# Side-chain changes in a nanobody against a Campylobacter peptidase

Target, a peptidase sequence from Campylobacter: MENIFLCSYFAEVASKINELVKFSGKKVAFIDTAAKFEEVNFYVGEAVEILENFGAKLTRIDLSCTQDLAAQISECDEFFVADDILNTINECDIIYISGGNTFYLLSELRKSHAAQAIKDAVQAGKIYIGESAGAVVAAPDTRYATLMDENSVNVSDFTGLNLVDFFIVPHFGCEPFIEATRETMKKFGNSCDLRPINNAEFISL

Starting binder, a nanobody (VHH): QLQLVESGGGLVQAGGSMRLSCAASRNIAHDRVGWHRQAPGKQRELVAKIVGEFISYADSVKGRFTISRDNTKNTVYLQMNSLKVEDTAVYYCAAQGPFMSREYWGQGTQVTVSS

In silico complex, binder last:
């Protein structure tokens, strides 16, 4: 059974993915961290609505909130994955990672220490659905996305979740990403196995 | 640039039906398209939207209103059945490309439901 689904825009492909996954009755760990500071974030609420309309049971996770809580206890100098995050990942059938800023998402995956829990869960056969930035972080390395997203948090370690061995280029040929995705293909196409998809496509494995 | 033109509004008796059309100046098959309404003195509210195959409705119109799309005509429709006086409003068509901040609006069409 295929358990990794990478798309540009979940709303456009959700019915096709549902034919394979069968969302009804599934528990979803819904990670919306990538969208936290984005001007355009409607796709988060749309994905929630779509999944619930298909009968899924969602627990929404912002990886940055658990870090904020740890910092608020003031005597802790380290980041850790909150028990609620680990429990949600362990109890879910599906891990969903929303679109937004790839490098903010990558930074928060690292700070929260959630990346290994997600990798382990997907290795164990849980379903991974990545939209846009959530699809990009599934790659071995995210450096190829620097023309598509701003590295405003200045990550220097671009290691991805390494769930797949290729480099998905979402939103290919679609506004507002036409130029950015074209330049990404030019700059990185000779060094990376790039897989462009438009907003109406997804890759599954 | 996108232009949207609504048509089909007018006066209808309660319990009646009416179909609104939103004609677009370009292909909108992959745009987020919604019907909104604004009653006098109230905030504009989304009543129906369509994105790809996904369709959603406001609770107040579920079972009575149907949104549909004809991509060969670049047109989105709102079929309104079992109309109530409370459905009286100016109805607007809006479209937004996926992941785009800019939203395009039509001029609106008046729907008046008389008791």
């Amino acid at each position: 059974m295929e358990n990794i689904f990478l798309c540009s825009y979940f709303a456009e492909v959700a019915s096709k993915i549902n034919e394979l996954v069968k969302f009804s009755g599934k528990k979803v760990a819904f990670i919306d961290t990538a969208a936290k500071f984005e001007e355009v974030n409607f796709y988060v609420g749309e994905a929630v609505e779509i999944l619930e309309n298909f009968g899924a049971k969602l627990t929404r996770i912002d990886l940055s909130c658990t870090q904020d809580l740890a910092a608020q206890i003031s005597e802790c100098d380290e980041f850790f994955v909150a028990d609620d995050i680990l429990n949600t990942i362990n109890e879910c059938d599906i891990i969903y990672i929303s679109g937004g800023n790839t490098f903010y998402l990558l930074s928060e995956l690292r700070k929260s220490h959630a990346a290994q829990a997600i990798k382990d869960a997907v290795q164990a056969g849980k379903i991974y659905i990545g939209e846009s930035a959530g699809a990009v972080v599934a790659a071995p390395d995210t450096r190829y996305a620097t023309l598509m997203d701003e590295n405003s948090v200045n990550v220097s370690d671009f290691t991805g979740l390494n769930l797949v061995d290729f480099f998905i280029v979402p939103h290919f040929g679609c506004e507002p990403f036409i130029e950015a995705t074209r330049e990404t293909m030019k700059k990185f196409g000779n060094s990376c196995d790039l897989r462009p998809i438009n907003n109406a496509e997804f890759i599954s494995l | 640039q996108l232009q949207l033109v609504e048509s089909g509004g007018g006066l209808v008796q309660a319990g009646g039906s009416m179909r609104l059309s939103c004609a677009a100046s370009r292909n909108i098959a992959h745009d987020r398209v919604g019907w909104h309404r604004q009653a006098p003195g109230k905030q504009r509210e989304l009543v129906a939207k369509i994105v790809g195959e996904f369709i959603s409705y406001a609770d107040s119109v579920k079972g009575r209103f149907t949104i549909s799309r004809d991509n060969t005509k670049n047109t989105v429709y709102l079929q309104m059945n079992s109309l109530k006086v409370e459905d009286t409003a100016v109805y607007y068509c809006a479209a937004q490309g996926p992941f785009m901040s800019r939203e395009y609006w039509g001029q609106g069409t008046q729907v008046t439901v008389s008791s």

The site combines acidic helix residues (target Glu12, Glu46 and Glu49), small and aliphatic side chains (target Ala11 and Ile50), and a group of rings (target Tyr9, Phe42, Tyr43, His171 and Phe177). The binder's CDR1 and CDR2 loops mainly face the helices, while CDR3 reaches toward the rings. Residues are numbered sequentially along each chain, not by an antibody scheme.

All structures and outcomes here are model predictions, not experimental results.

## Gly52→Ala and Met100→Ser

In the starting binder, Gly52 of CDR2 grazes target Glu12, and Met100 of CDR3 rests against target Glu175 and Pro176. For Gly52→Ala with Met100→Ser, predicted binding is much higher, and this candidate becomes the best design so far.

Ala52 sits against target Ala11 and Glu12, while Ser100 only brushes the target. Nearby, binder Phe54 gains contact with target Ala14, and binder Lys49 loses its salt bridge to target Glu49. The added methyl group may fill a small gap beside the helix, though neither change can be credited alone.

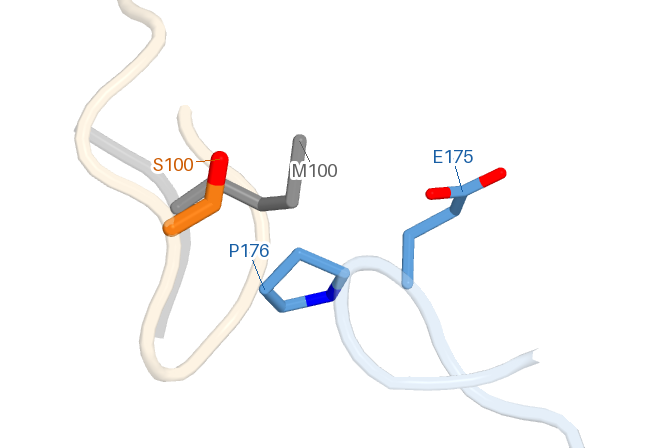
Met100→Ser beside target Glu175 and Pro176, with the old side chain gray, the new one orange and target residues blue. The close-ups each come from a single predicted structure, whose polar contacts are dashed; the text follows the consensus of the predictions, so the two can differ.

## Ala52→Lys and Phe54→Ser

Binder Ala52 touches target Ala11 and Glu12, and binder Phe54 lies against Ala14, Ile50 and Phe54 of the target. Ala52→Lys with Phe54→Ser is predicted to strongly disfavor binding.

No reliable pose emerges. Lysine may be too long for the space, and serine probably leaves a hydrophobic patch uncovered.

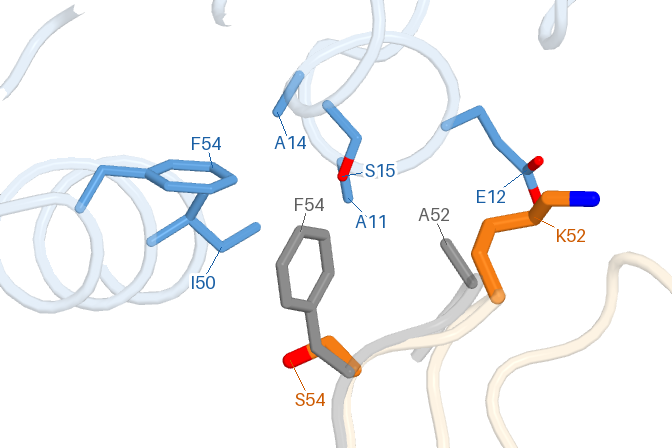
Ala52→Lys and Phe54→Ser overlaid on the earlier pose, near target Ala11, Glu12, Ala14, Ile50 and Phe54.

## Phe99→Leu

Binder Phe99, in CDR3, is surrounded by target Tyr9, Tyr43, Glu131, Ser132, His171 and Phe177. The expected effect of Phe99→Leu on affinity is strongly detrimental.

The candidate cannot be placed with confidence. Leucine is still hydrophobic, so this pocket appears to need the shape and reach of a flat ring as well.

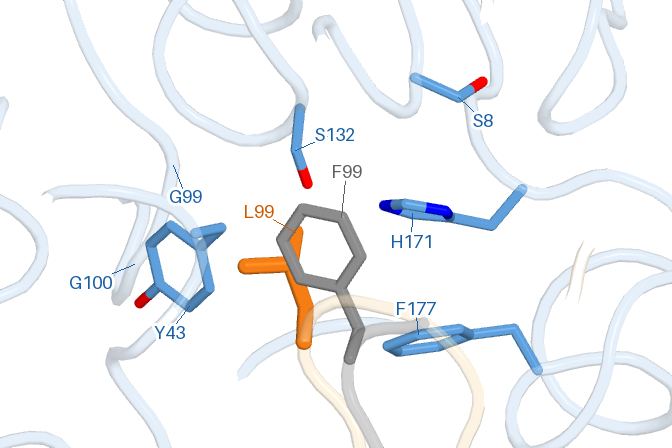
Phe99→Leu among target Tyr43, Ser132, His171 and Phe177.

## Ala52→His and Phe99→Arg

Binder Ala52 meets target Ala11 and Glu12, while binder Phe99 occupies the aromatic pocket. For this binder, Ala52→His with Phe99→Arg greatly hinders modelled binding.

The pose is uncertain. Histidine may crowd the helix, and burying arginine's charge among rings could be costly even with target Glu131 nearby.

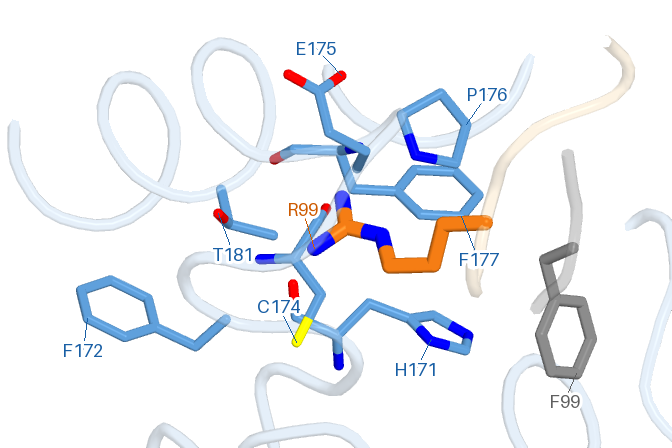
Phe99→Arg overlaid on the earlier pose, near target His171, Glu175, Pro176 and Phe177.

## Gln96→Met

Binder Gln96, in CDR3, leans on target Phe42. The binder with Gln96→Met is predicted to fall far below the best design so far.

Met96 holds no consistent contact with the target. Although methionine often suits an aromatic neighbor, glutamine's amide may help position the loop in a way that a nonpolar chain cannot.

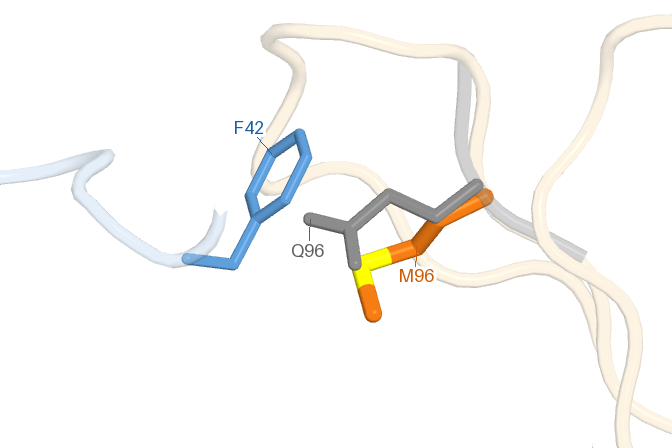
Gln96→Met beside target Phe42.

## Phe54→Tyr and Pro98→Leu

Binder Phe54 covers the patch around target Ala14 and Ile50, and Pro98 of CDR3 rests on target Tyr9. For Phe54→Tyr with Pro98→Leu, computed binding is much lower.

No dependable pose is available. The added hydroxyl may sit poorly on a nonpolar patch, or losing proline may loosen the loop that presents binder Phe99.

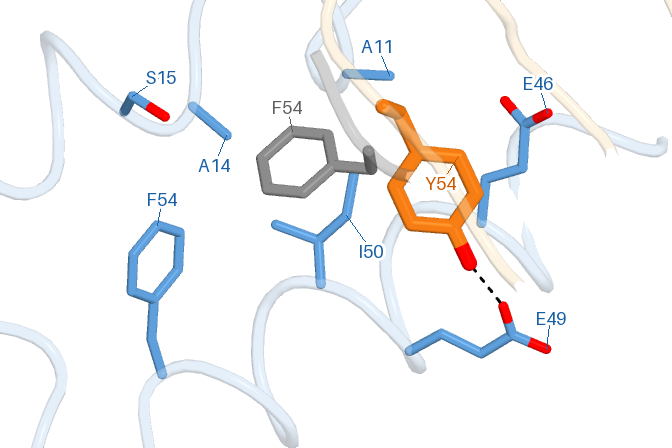
Binder Phe54→Tyr near target Ala14, Glu49, Ile50 and Phe54.

## Gly97→Glu

Binder Gly97, in CDR3, makes only glancing contact with target Phe42. Gly97→Glu is predicted to favor binding, and it is carried forward with Ala52 and Ser100.

Glu97 lies against target Glu175. Two acidic side chains would ordinarily repel, so this contact does not readily explain the gain. Replacing a flexible glycine may instead steady the loop.

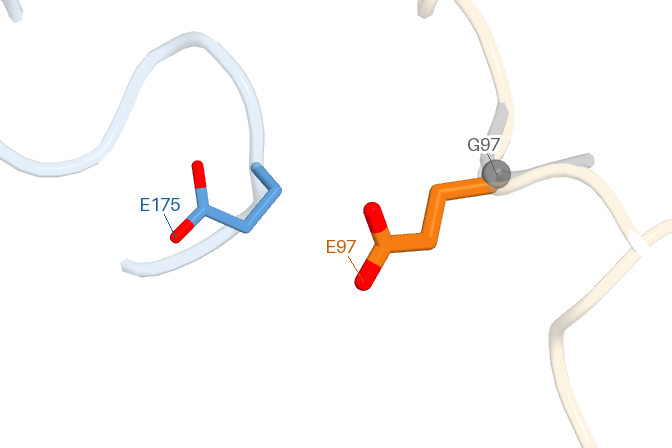
Gly97→Glu beside target Glu175.

## Phe99→Trp and Ser100→Arg

Binder Phe99 fills the aromatic pocket, and binder Ser100 skims target Val40, Phe42 and Pro176. The expected effect of Phe99→Trp with Ser100→Arg on affinity is strongly detrimental.

Arg100 forms a salt bridge with target Glu175, but the pose shifts. Trp99 lacks the earlier contacts with target Tyr9, Glu131 and Ser132, and binder Gln96 and Glu97 lose their partners. The larger ring may not seat as deeply, although the arginine could also pull the loop aside.

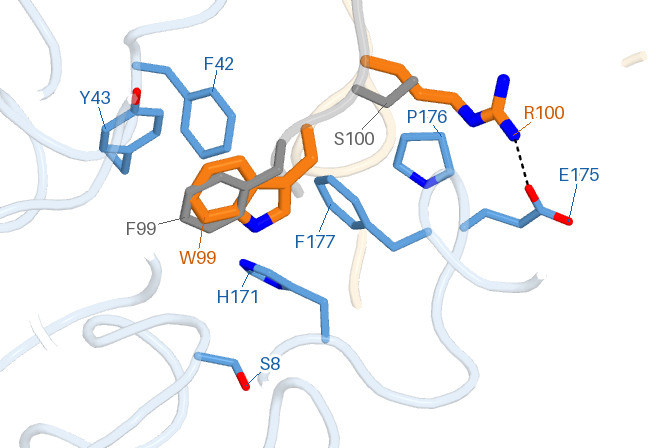
Phe99→Trp and Ser100→Arg among target Phe42, Tyr43, His171, Glu175 and Phe177.

## Arg32→Leu and Ser100→Pro

Binder Arg32, in CDR1, lies along target Phe42 and forms a salt bridge with target Glu46, while binder Ser100 has only marginal contacts. For this binder, Arg32→Leu with Ser100→Pro is predicted to hinder binding severely.

The complex has no well-defined arrangement. Leucine cannot keep the charge pair, and proline may distort CDR3, so either could be responsible.

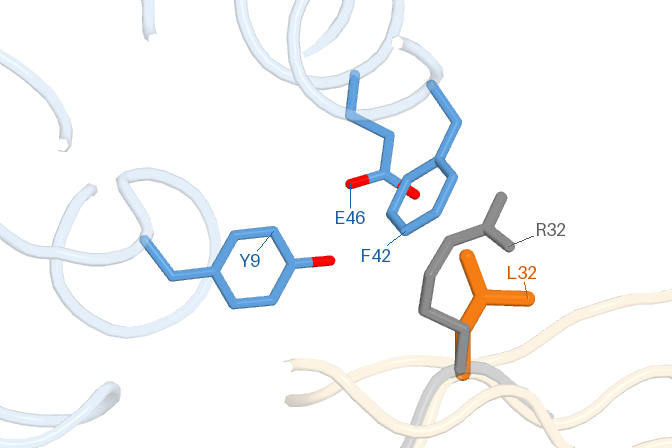
Arg32→Leu overlaid on the earlier pose, near target Tyr9, Phe42 and Glu46.

## Val51→Trp and Gln96→Phe

Binder Val51, in CDR2, touches target Glu46, and binder Gln96 touches target Phe42. The binder with Val51→Trp and Gln96→Phe is predicted to underperform the best design so far by a wide margin.

Its placement is unreliable. Tryptophan may overfill the space beside the helix, while phenylalanine removes the possibly useful amide at position 96.

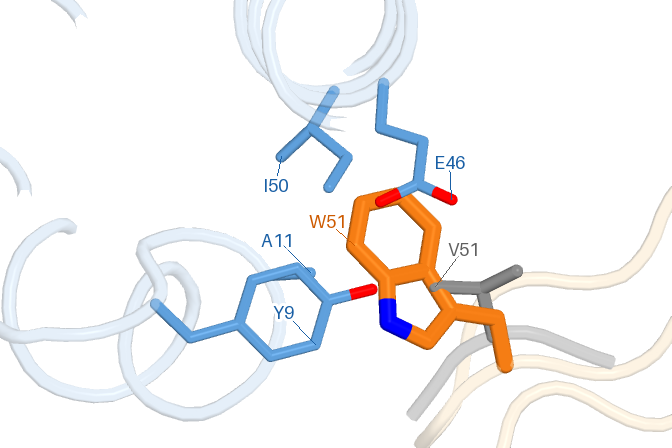
Val51→Trp overlaid on the earlier pose, near target Tyr9, Ala11, Glu46 and Ile50.

## His30→Asn and Ser101→His

Binder His30, in CDR1, hydrogen-bonds to target Glu12, and Ser101 of CDR3 brushes target Glu39 and Val40. For His30→Asn with Ser101→His, predicted binding is much lower.

No pose is trustworthy enough to show new contacts. Asparagine may be too short to keep the hydrogen bond, or histidine too bulky at position 101.

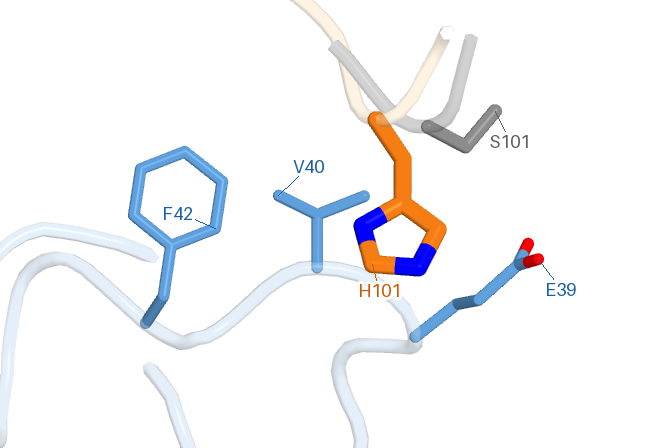
Ser101→His overlaid on the earlier pose, near target Glu39, Val40 and Phe42.

## Ala29→Lys and Glu53→Leu

Binder Ala29, in CDR1, just reaches target Glu12, and Glu53 of CDR2 hydrogen-bonds to target Ser15. Ala29→Lys with Glu53→Leu strongly disfavors computed binding.

Lys29 finds no lasting partner despite the nearby acid, and Leu53 only grazes target Ser15. The lost hydrogen bond is a plausible cost, though the two changes are not separated.

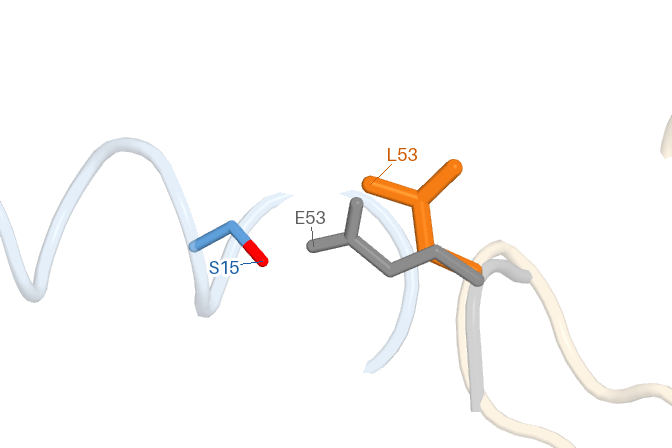
Glu53→Leu beside target Ser15.

## Arg32→Met

Binder Arg32 contacts target Phe42 and pairs with target Glu46. The expected effect of Arg32→Met on affinity is strongly detrimental.

The candidate settles into no convincing pose. Methionine keeps a long, flexible chain but has no charge, which suggests that the salt bridge matters. The earlier Leu32 candidate fits this reading.

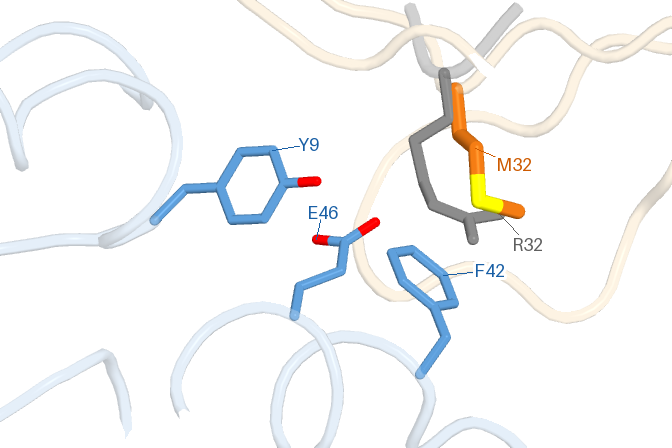
Arg32→Met near target Tyr9, Phe42 and Glu46.

## Phe99→Tyr and Ser100→Val

Binder Phe99 reaches past the pocket's rings to target Glu131 and Ser132, while binder Ser100 lightly touches target Val40, Phe42 and Pro176. For this binder, Phe99→Tyr with Ser100→Val helps predicted binding, and both changes enter the best design so far.

Tyr99 keeps the ring contacts and adds a hydrogen bond to target Glu131, while Val100 rests against target Glu175. Tyrosine seems to suit a pocket with aromatic walls and a polar end, but valine may share the credit.

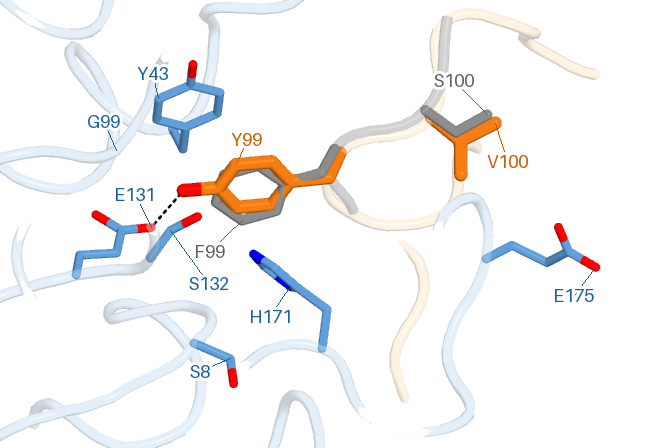
Phe99→Tyr and Ser100→Val among target Tyr43, Glu131, Ser132, His171 and Glu175.

## Tyr99→Val

Binder Tyr99 sits among the target's rings and hydrogen-bonds to target Glu131. The binder with Tyr99→Val is predicted to trail far behind the best design so far.

Its position on the target is unresolved. A short, branched side chain probably leaves much of the pocket empty, and it cannot form the hydrogen bond.

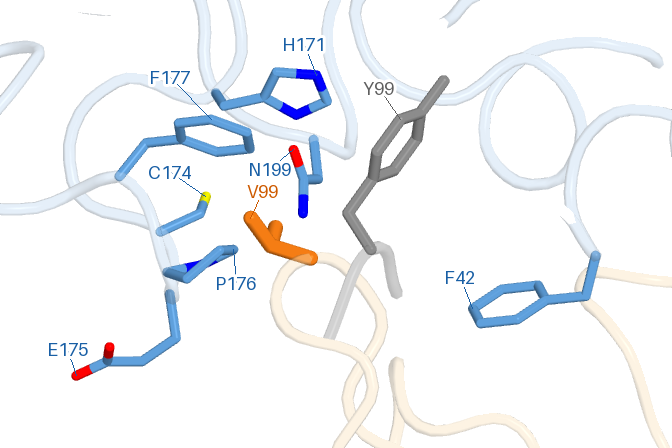
Tyr99→Val overlaid on the earlier pose, near target Phe42, His171, Pro176 and Phe177.

## Lys49→Thr and Tyr99→Leu

Binder Lys49, in CDR2, has only faint contact with target Glu49, whereas binder Tyr99 fills the pocket. For Lys49→Thr with Tyr99→Leu, modelled binding is much lower.

No clear pose results. Leucine at position 99 is already unfavorable on its own and could account for the drop, leaving the effect of Thr49 unknown.

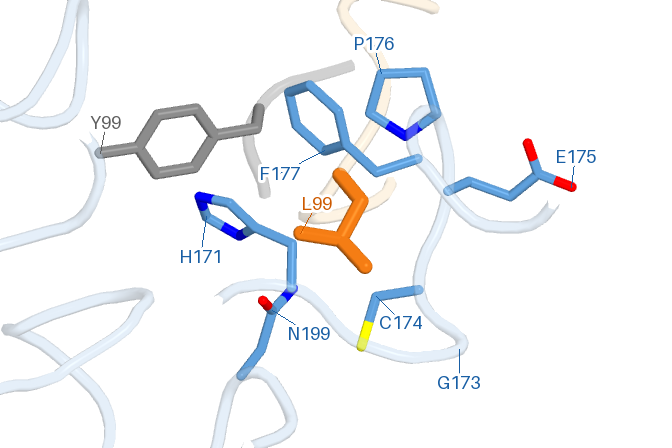
Tyr99→Leu overlaid on the earlier pose, near target His171, Glu175, Pro176 and Phe177.

## Ala52→Gly and Tyr99→Phe

Binder Ala52 contacts target Ala11 and Glu12, and the hydroxyl of binder Tyr99 engages target Glu131. Ala52→Gly with Tyr99→Phe, which restores both starting residues, is predicted to disfavor binding.

Gly52 merely skims target Glu12, and binder Phe54 loses contact with target Ala14 and Phe54. Phe99 stays among the rings without the hydrogen bond. Both changes may contribute, and the retained ring may explain why the loss is smaller than with leucine or valine.

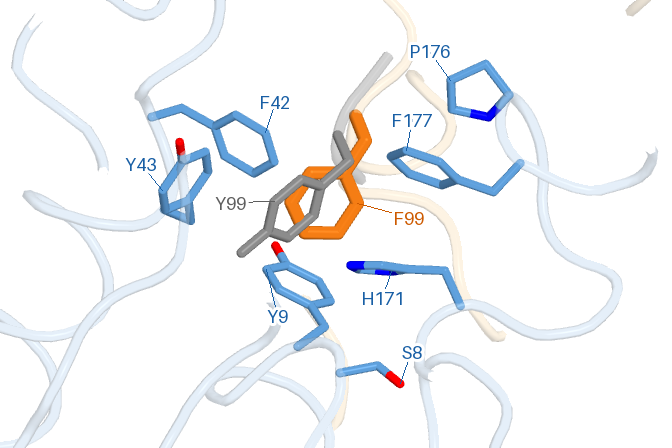
Tyr99→Phe among target Tyr9, Phe42, Tyr43, His171 and Phe177.

## Gln96→Val

Binder Gln96 still rests on target Phe42. The expected effect of Gln96→Val on affinity is strongly detrimental.

Val96 makes no persistent target contact. Binder Tyr99 gains a hydrogen bond to the backbone of target Ser8 but loses contact with target Ser132. Together with the Met96 result, this suggests that glutamine both reaches target Phe42 and helps seat CDR3.

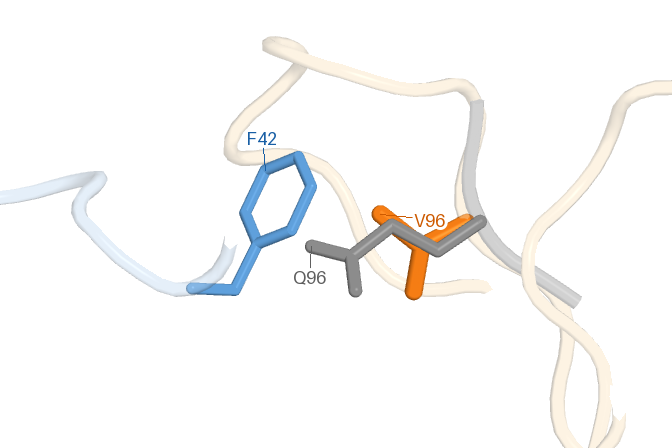
Gln96→Val beside target Phe42.

## The resulting design

The best design overall carries Gly52→Ala, Gly97→Glu, Phe99→Tyr and Met100→Val relative to the start. It is predicted to bind far better than the starting binder, and its interface is modelled with confidence.

Final sequence: QLQLVESGGGLVQAGGSMRLSCAASRNIAHDRVGWHRQAPGKQRELVAKIVAEFISYADSVKGRFTISRDNTKNTVYLQMNSLKVEDTAVYYCAAQEPYVSREYWGQGTQVTVSS

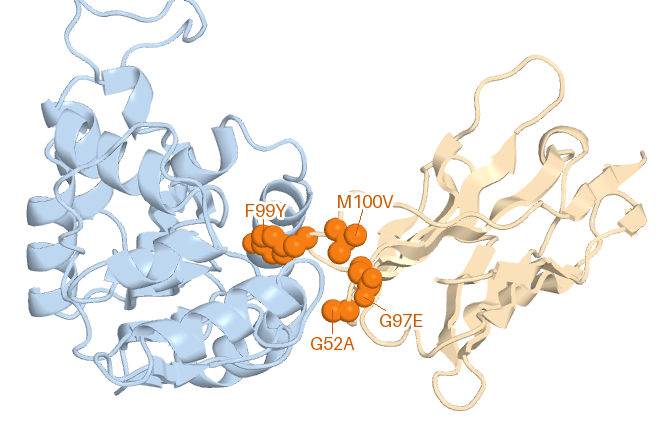
The whole final complex, with the target pale blue, the binder pale orange and side chains that differ from the start as orange spheres.

## What this target wants from a binder

The predictions favor a six-membered aromatic ring at binder position 99, set among target Tyr9, Tyr43, His171 and Phe177. The best design uses tyrosine, which also hydrogen-bonds to target Glu131. Single changes further support binder Arg32 against target Glu46 and Phe42, binder Gln96 against target Phe42, and glutamate over glycine at binder position 97.

Evidence from paired changes is less specific. It favors a compact binder Ala52 beside target Ala11 and Glu12, binder Phe54 on the hydrophobic patch around target Ile50, and modestly sized valines at binder positions 51 and 100. It also supports keeping the hydrogen bonds from binder His30 and Glu53 to target Glu12 and Ser15, respectively.

The predictions most clearly disfavor aliphatic residues at binder position 99, loss of the positive charge at 32, and hydrophobic replacements at 96. Candidates with bulky residues at 51 or 52, or with tryptophan at 99, also fare poorly, though always alongside another change. Despite the acidic site, no candidate that adds a lysine or arginine improves, so the predictions appear to reward close fit more than added positive charge.